Target, a JAB1/MPN/MOV34 metalloenzyme domain-containing protein: MSSEISTEVTRSQVELAQPILDAIRRHGSEAYPHECCGALIGLGDRVIESLALSNTTEEGPRRRFLIHPEDYQAAEARAAATECELMGFYHSHPDHPALPSRYDLEHAWPFFAYIILSVRKGNPAELTAWRMLDDRSAFGAVELIGDALGHRGR

Starting minibinder: MKSLKELYEKFLRLASEYMSSPDKNVEDFIKKVKKLAAEAVAEGLLSKEAIEEVLEKLEKYYKKPGTYEEMEIFIIFKHILKKVEKNQ

The two are predicted to dock like this:
């Protein structure tokens, strides 16, 4: 197991309705071969809205995949405006597995879910979810649920 | 602690101690913030209106954070105080 991933069992989950899943997958495909990112807004475990962030820059998407303070503030403002909460973020890994990197761990905030979409040759592939452990030592796996995810959609 | 001003200053002191620590132990910081919030609840200082006021002041203080750590501090304050608000 990578040092960025814990073997600890977690009980947290995130629910993605089909329109949210579709939006995230489309964003990843459209941004390929660059990384995309966005915010997850909702209530409890349910994501109600995904907000695409355009903070990937000309300086290189991997170097700027960090959630910028302005992006955080915009996401918080959107959540407040719709009487929801900022639940976390998503980003894509073009031509790489949907597993968090050391860079992802170093730039994570506590409490938030981090969804990673693998995009292989422009096609959306694996989707995973993670949450940083309280001591920042690793990501713990978060269960993704929803009808389009197949084995948990019921 | 008998005033919202004193409570706000205590939150800032916890943040300052965290920022100046050579080993930034986020778990320990979260525990200390929870303890301070619980003490404030026990003293009757954290009505829903008081929570909104404290968060508004903390947001202004950290609104233009210069570092990822300053954003982290605000995120932690907000998470804990919003939980207290929901429990009322």
């Amino acid at each position: 197991m990578s040092s960025e991933i814990s073997t600890e069992v977690t009980r947290s989950q995130v629910e993605l309705a089909q329109p949210i899943l579709d939006a995230i997958r489309r964003h990843g495909s459209e941004a390929y071969p660059h990384e995309c990112c966005g915010a997850l807004i909702g209530l409890g475990d349910r994501v109600i809205e995904s907000l695409a962030l355009s903070n990937t820059t000309e300086e290189g998407p991997r170097r700027r995949f960090l959630i910028h303070p302005e992006d955080y503030q915009a996401a918080e403002a959107r959540a407040a405006a719709t009487e929801c909460e900022l639940m976390g973020f998503y980003h894509s890994h073009p031509d790489h597995p949907a597993l968090p990197s050391r860079y992802d761990l170093e730039h994570a905030w506590p409490f938030f879910a981090y969804i990673i979409l693998s995009v292989r040759k422009g096609n959306p592939a694996e989707l995973t979810a993670w949450r940083m452990l309280d001591d920042r030592s690793a990501f713990g796996a978060v269960e993704l649920i929803g009808d389009a995810l197949g084995h948990r959609g019921r | 602690m008998k005033s919202l001003k004193e409570l706000y200053e205590k939150f800032l002191r916890l943040a300052s101690e965290y920022m100046s620590s050579p080993d930034k132990n986020v778990e320990d910081f979260i525990k200390k913030v929870k303890k301070l919030a619980a003490e404030a609840v026990a003293e009757g200082l954290l009505s829903k209106e008081a929570i909104e006021e404290v968060l508004e002041k903390l947001e202004k203080y950290y609104k233009k954070p210069g570092t990822y750590e300053e954003m982290e501090i605000f995120i932690i304050f907000k998470h804990i105080l919003k939980k207290v608000e929901k429990n009322q």

All structures and binding effects described here were computed, not measured.

## Trial 1: positions 26, 27 and 72

The starting binder received p.Val26Asp/p.Glu27Asp/p.Glu72Arg. In helix 2, Val26 had grazed the target and Glu27 had rested against target Asp134. In helix 4, Glu72 had lain against target Trp109 and Pro110 and formed a salt bridge with Arg136.

The set was predicted to impair binding severely. Binder Asp26 paired with target Arg136, but Asp27 made only glancing contact. Arg72 hydrogen-bonded to the backbone of target Ala108 while bringing positive charge near Arg136, a repulsion that may have outweighed the gains.

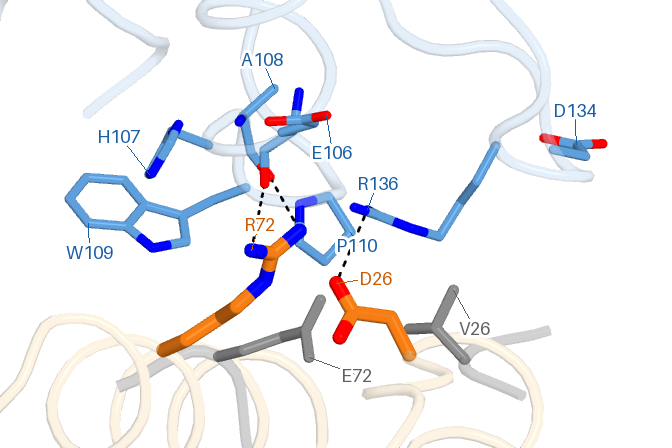
Binder p.Glu72Arg and p.Val26Asp near target Trp109 and Arg136, with old side chains gray, new ones orange and target residues blue. Only one of the repeated predictions is pictured each time, with dashes for its possible hydrogen bonds; the text counts only contacts that most of the models share.

## Trial 2: positions 68 and 83

Both substitutions of p.Tyr68Asn/p.Lys83Asn fell in helix 4. Tyr68 had touched target His107 and Trp109 and hydrogen-bonded to the His107 backbone, while Lys83 had no stable partner.

The pair was predicted to improve binding, and this design became the incumbent. Asn68 kept those contacts and added hydrogen bonds to target Trp109, one involving backbone. Since Asn83 stayed off the target, the close polar fit of the smaller residue at 68 seemed the likelier cause.

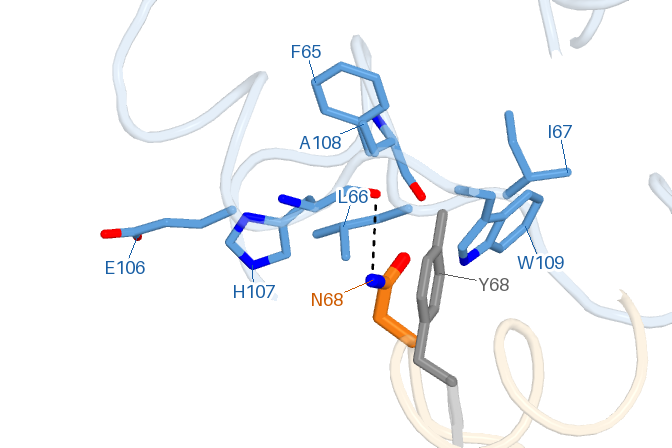
Binder p.Tyr68Asn beside target His107 and Trp109.

## Trial 3: positions 20, 27 and 40

In p.Ser20Ala/p.Glu27Lys/p.Ala40Gly, only Glu27 had been an interface residue, lying against target Asp134 and Asp135 with a backbone-to-backbone hydrogen bond to Asp134.

Binding was predicted to be greatly impaired. Lys27 did not engage the aspartates despite its opposite charge, and the pose shifted. Binder Tyr61 met target Arg136, and binder Asn68 lost its backbone bond with target Trp109. Disruption of the helix 2 contact was a plausible contributor.

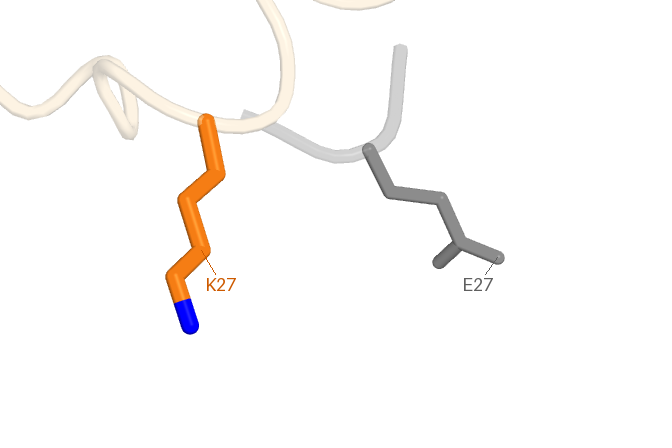
Binder p.Glu27Lys, with the old binder superimposed on the new pose.

## Trial 4: positions 71 and 72

Neighbours in helix 4 changed with p.Met71Ala/p.Glu72Gln. Met71 had nestled among target Pro69, Tyr72 and Trp109, and Glu72 had paired with target Arg136.

The change was predicted to impair binding sharply. No reliable pose emerged, so new contacts could not be assigned. Losing nonpolar bulk, losing the negative charge, or both could have been responsible.

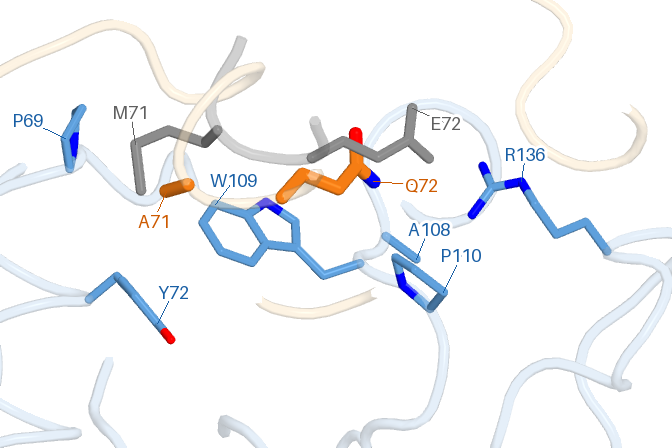
Binder p.Met71Ala/p.Glu72Gln with target Pro69, Tyr72, Trp109 and Arg136.

## Trial 5: positions 26, 65 and 76

Next came p.Val26Leu/p.Pro65Ala/p.Ile76Val. Val26 had only skimmed the target around Asp134, loop residue Pro65 had no lasting contact, and Ile76 in helix 4 had touched target Pro110 and Phe111.

This combination was predicted to improve binding and was carried forward. Leu26 reached target Pro110, Val76 retained only Phe111, and binder Ile30 gained contact with target Asp134. Covering the proline from helix 2 may have seated that helix better, although no substitution was tested alone.

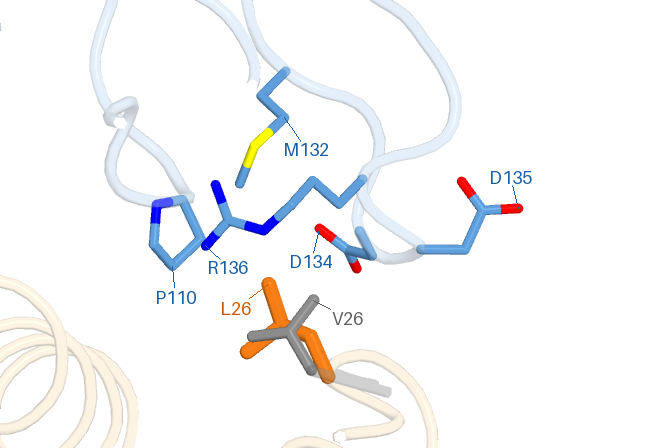
Binder p.Val26Leu near target Pro110, Asp134 and Arg136.

## Trial 6: positions 26, 67 and 72

Before p.Leu26Lys/p.Thr67His/p.Glu72Leu, Leu26 had covered target Pro110, loop residue Thr67 had brushed target Pro69, and Glu72 had engaged target Trp109 and Arg136.

The prediction was for heavily impaired binding. Leu72 lay against target Trp109 and Pro110 but could form no salt bridge, Lys26 scarcely reached the target, and His67 found no partner. Binder Glu27 and Asn68 also lost their backbone bonds. Nonpolar contact at 72 apparently could not offset these losses.

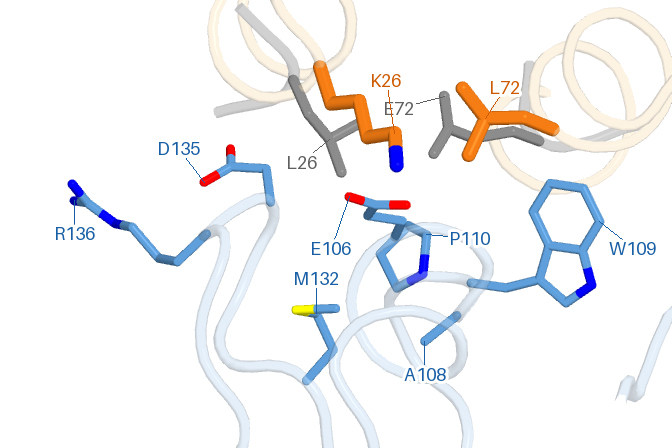
Binder p.Leu26Lys/p.Glu72Leu near target Trp109, Pro110 and Arg136.

## Trial 7: positions 27 and 75

Two side chains shrank in p.Glu27Gly/p.Ile75Thr. Glu27 had leaned on target Asp134 and Asp135, while Ile75 in helix 4 had sat among target Tyr72, Trp109, Phe111 and Phe112.

The pair was predicted to impair binding. Gly27 kept only the backbone bond. Thr75 hydrogen-bonded to target Tyr72 and touched Phe112, but gave up Trp109 and Phe111. A small polar residue probably suited this aromatic patch less well, though the glycine may have contributed.

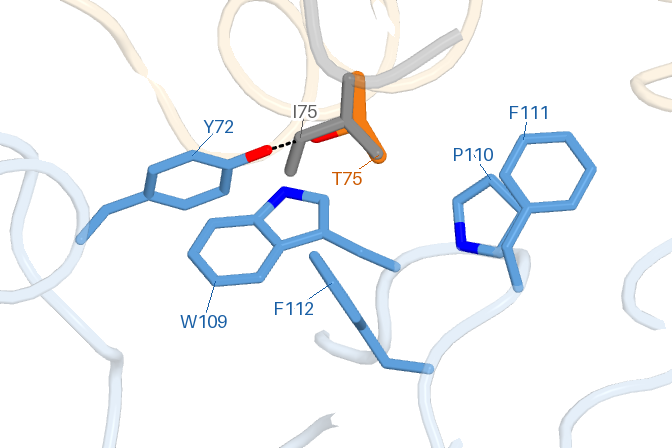
Binder p.Ile75Thr among target Tyr72, Trp109, Phe111 and Phe112.

## Trial 8: positions 34 and 74

This trial introduced p.Lys34Pro/p.Phe74Trp. Lys34 in helix 2 had no regular target contact, and Phe74 in helix 4 had rested on target Tyr72.

Predicted binding was essentially unchanged, so the incumbent stayed. Trp74 preserved the aromatic contact and hydrogen-bonded to target Glu76. That glutamate also gained a salt bridge with binder Lys63 but lay near the like-charged binder Glu59, so the effects may have cancelled.

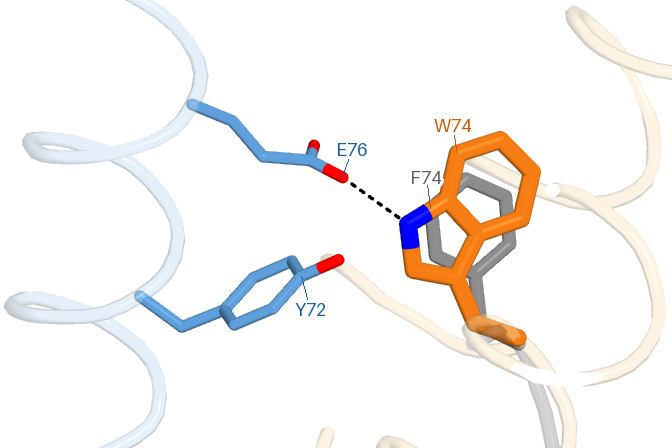
Binder p.Phe74Trp beside target Tyr72 and Glu76.

## Trial 9: positions 30, 74 and 75

The tryptophan returned in p.Ile30Leu/p.Phe74Trp/p.Ile75Tyr. Ile30 in helix 2 had touched target Phe111 and Asp134, Phe74 had met target Tyr72, and Ile75 had occupied the aromatic patch.

Together they were predicted to impair binding greatly. Leu30 kept both partners. Tyr75 hydrogen-bonded to target Glu76 but lost Phe111, and Trp74 came away from target Tyr72. Because Trp74 had been tolerated earlier, crowding by the adjacent tyrosine was a reasonable suspicion.

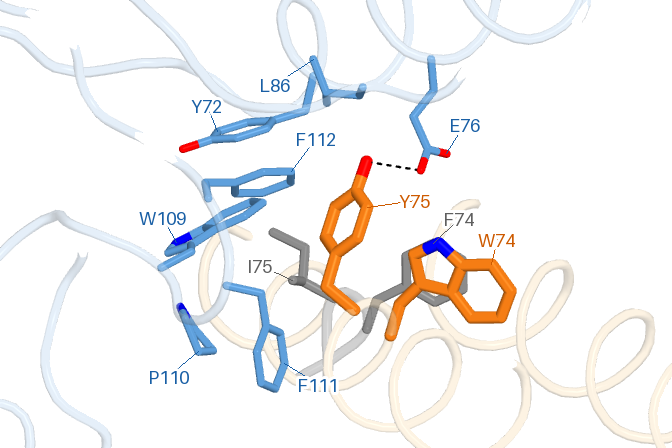
Binder p.Phe74Trp/p.Ile75Tyr with target Tyr72, Glu76, Trp109 and Phe111.

## Trial 10: positions 30, 63 and 72

The incumbent received p.Ile30Val/p.Lys63Arg/p.Glu72Asn. Ile30 had spanned target Phe111 and Asp134, Lys63 in helix 3 had touched target Gln73, and Glu72 had held target Trp109 and Arg136.

A large impairment of binding was predicted. All three new residues made only marginal contact, and binder Asn68 lost its packing and backbone bond with target Trp109. Target Arg136 instead met binder Tyr18, Lys24 and Leu26, seemingly a poor exchange for the salt bridge.

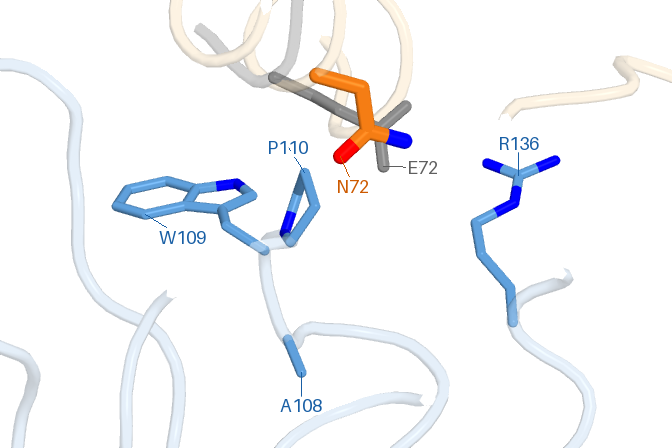
Binder p.Glu72Asn near target Trp109, Pro110 and Arg136.

## Trial 11: positions 27 and 30

With p.Glu27Arg/p.Ile30Val, helix 2 changed at two residues that between them had contacted target Phe111, Asp134 and Asp135.

The pair was predicted to impair binding strongly. Neither new residue held the target, and binder Leu26 left target Pro110. In a shifted pose, binder Glu17 paired with target Arg136 and binder Tyr62 met target Tyr72 and Gln73. The resemblance to trial 3 suggested that a long basic residue fitted poorly at 27.

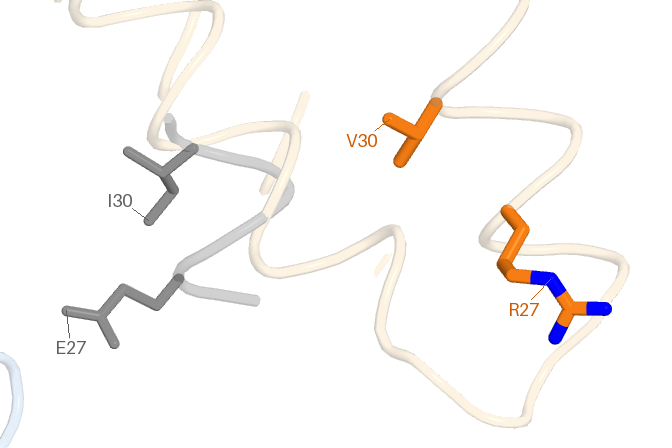
Binder p.Glu27Arg/p.Ile30Val, with the old binder overlaid on the new pose.

## Trial 12: positions 26 and 72

The substitutions p.Leu26Ile/p.Glu72Asp preserved side-chain character. Leu26 had lain on target Pro110, and Glu72 had touched target Trp109 while pairing with Arg136.

Binding was predicted to be severely impaired. Ile26 still reached the proline and Asp72 kept the salt bridge, but target Trp109 lost both its packing with position 72 and its backbone bond with binder Asn68. Glutamate's length therefore probably mattered alongside its charge, although an effect of Ile26 was not excluded.

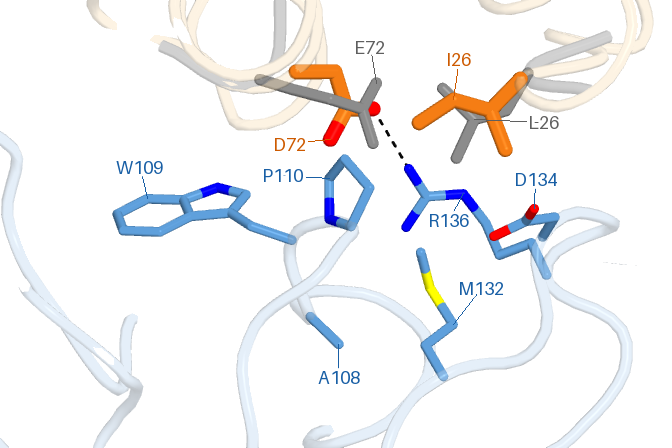
Binder p.Leu26Ile/p.Glu72Asp near target Trp109, Pro110 and Arg136.

## Trial 13: positions 27 and 63

Before p.Glu27Pro/p.Lys63Glu, Glu27 had contacted target Asp134 and Asp135, and Lys63 had rested against target Gln73.

The pair was predicted to leave binding about the same and was not kept. Pro27, lacking an amide hydrogen, lost the backbone bond but still lay against both aspartates. Binder Tyr62 and Glu63 gained backbone hydrogen bonds with target Gln73. The bond at 27 thus appeared dispensable, or at least replaceable.

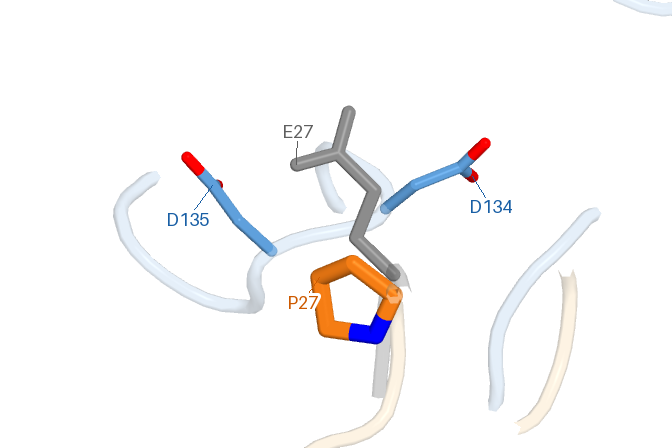
Binder p.Glu27Pro beside target Asp134 and Asp135.

## Trial 14: positions 14 and 27

Two lysines entered with p.Leu14Lys/p.Glu27Lys. Leu14 in helix 1 had no stable target partner, whereas Glu27 had adjoined the two target aspartates.

This was predicted to impair binding greatly. Neither lysine engaged the target, and binder Leu26 and Ile30 lost their contacts. Helix 2 had now loosened with every basic residue tried at 27, which charge alone did not explain. Lys14 might also have disturbed the binder's fold.

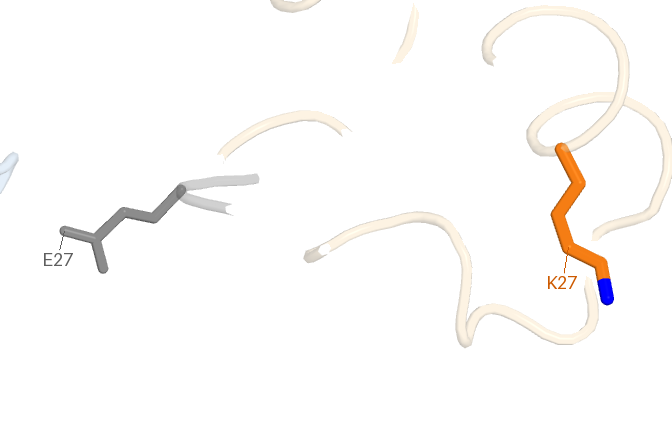
Close-up of binder p.Glu27Lys.

## Trial 15: positions 26, 31 and 76

In p.Leu26Asn/p.Lys31Glu/p.Val76Ile, position 76 reverted to its starting residue. Leu26 had covered target Pro110, Val76 had touched target Phe111, and Lys31 in helix 2 had no steady partner.

The set was predicted to impair binding sharply. Asn26 moved to target Arg136, Ile76 regained target Pro110, and binder Phe74 lost target Tyr72. Removing the nonpolar leucine may have been costly, but the three effects could not be separated.

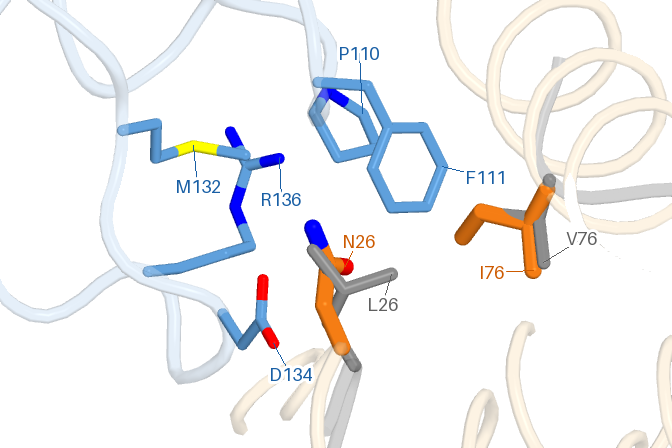
Binder p.Leu26Asn/p.Val76Ile near target Pro110, Phe111 and Arg136.

## Trial 16: positions 66 and 87

The substitutions were p.Gly66Glu/p.Asn87Met. Gly66, in the loop before helix 4, had grazed target Pro69, and Asn87 at that helix's far end had no persistent contact.

They were predicted to improve binding, giving a new incumbent. Neither residue gained a contact. However, binder Tyr62 and Lys63 formed backbone hydrogen bonds with target Gln73, replacing the lysine's packing, and binder Asn68 bonded to the backbone of target Ile67. Replacing a flexible glycine may have steadied the loop, but direct contacts did not explain the gain.

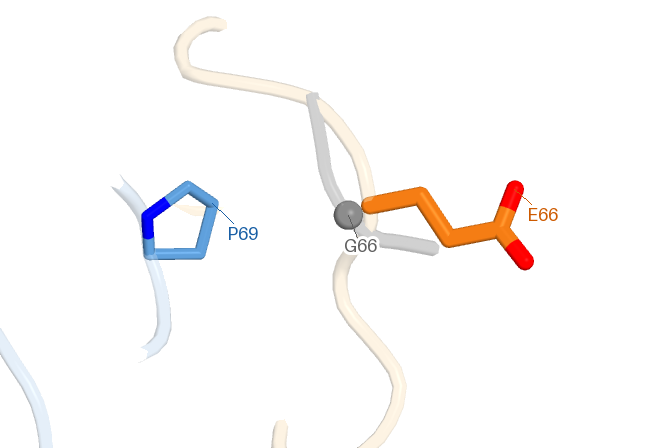
Binder p.Gly66Glu near target Pro69.

## Trial 17: positions 26 and 34

Helix 2 received p.Leu26Phe/p.Lys34Arg. Leu26 had sat on target Pro110, and Lys34 had been outside the interface.

The pair was predicted to impair binding. Phe26 touched target Pro110 and Arg136, while Arg34 stayed unengaged. Binder Glu27 and Ile30 both lost hold of target Asp134, suggesting that the bulky ring displaced its neighbours.

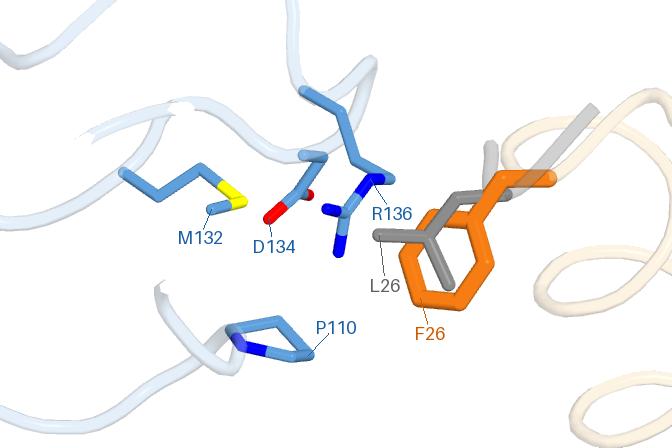
Binder p.Leu26Phe near target Pro110, Asp134 and Arg136.

## The resulting design

The best design was the incumbent from trial 16, which carried p.Val26Leu/p.Pro65Ala/p.Gly66Glu/p.Tyr68Asn/p.Ile76Val/p.Lys83Asn/p.Asn87Met and was predicted to bind far better than the start.

Final sequence: MKSLKELYEKFLRLASEYMSSPDKNLEDFIKKVKKLAAEAVAEGLLSKEAIEEVLEKLEKYYKKAETNEEMEIFIVFKHILKNVEKMQ

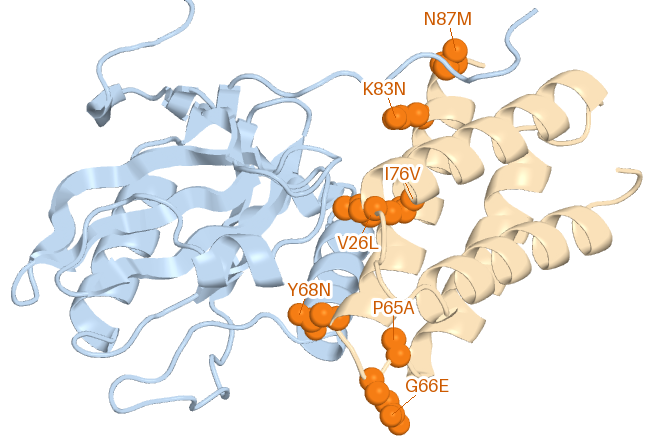
The final complex, with the target pale blue, the binder pale orange and side chains that differ from the start as orange spheres.

## What the predictions favored

The predictions favored a nonpolar face on helix 4 against target Tyr72, Trp109, Phe111 and Phe112, supplied by binder Met71, Phe74, Ile75 and Val76. Beside it they favored a small hydrogen-bonding asparagine at 68 and a glutamate at 72, long enough to touch target Trp109 while pairing with Arg136. Binder His79 touched target Phe111, and binder Lys78 and Lys86 paired with target Glu76 and Glu85, but these were never varied. On helix 2, the preferred arrangement put aliphatic Leu26 on target Pro110, Ile30 on target Phe111, and Glu27 against target Asp134 and Asp135, where proline was also tolerated.

Because substitutions always came in groups, the firmest warnings were the repeated ones: avoid replacing binder Glu72, and avoid lysine or arginine at 27 despite the acidic surface nearby. More tentatively, the predictions disfavored polar or aromatic residues at 26, valine at 30, and threonine or tyrosine at 75, where a new hydrogen bond came at the expense of nonpolar contact.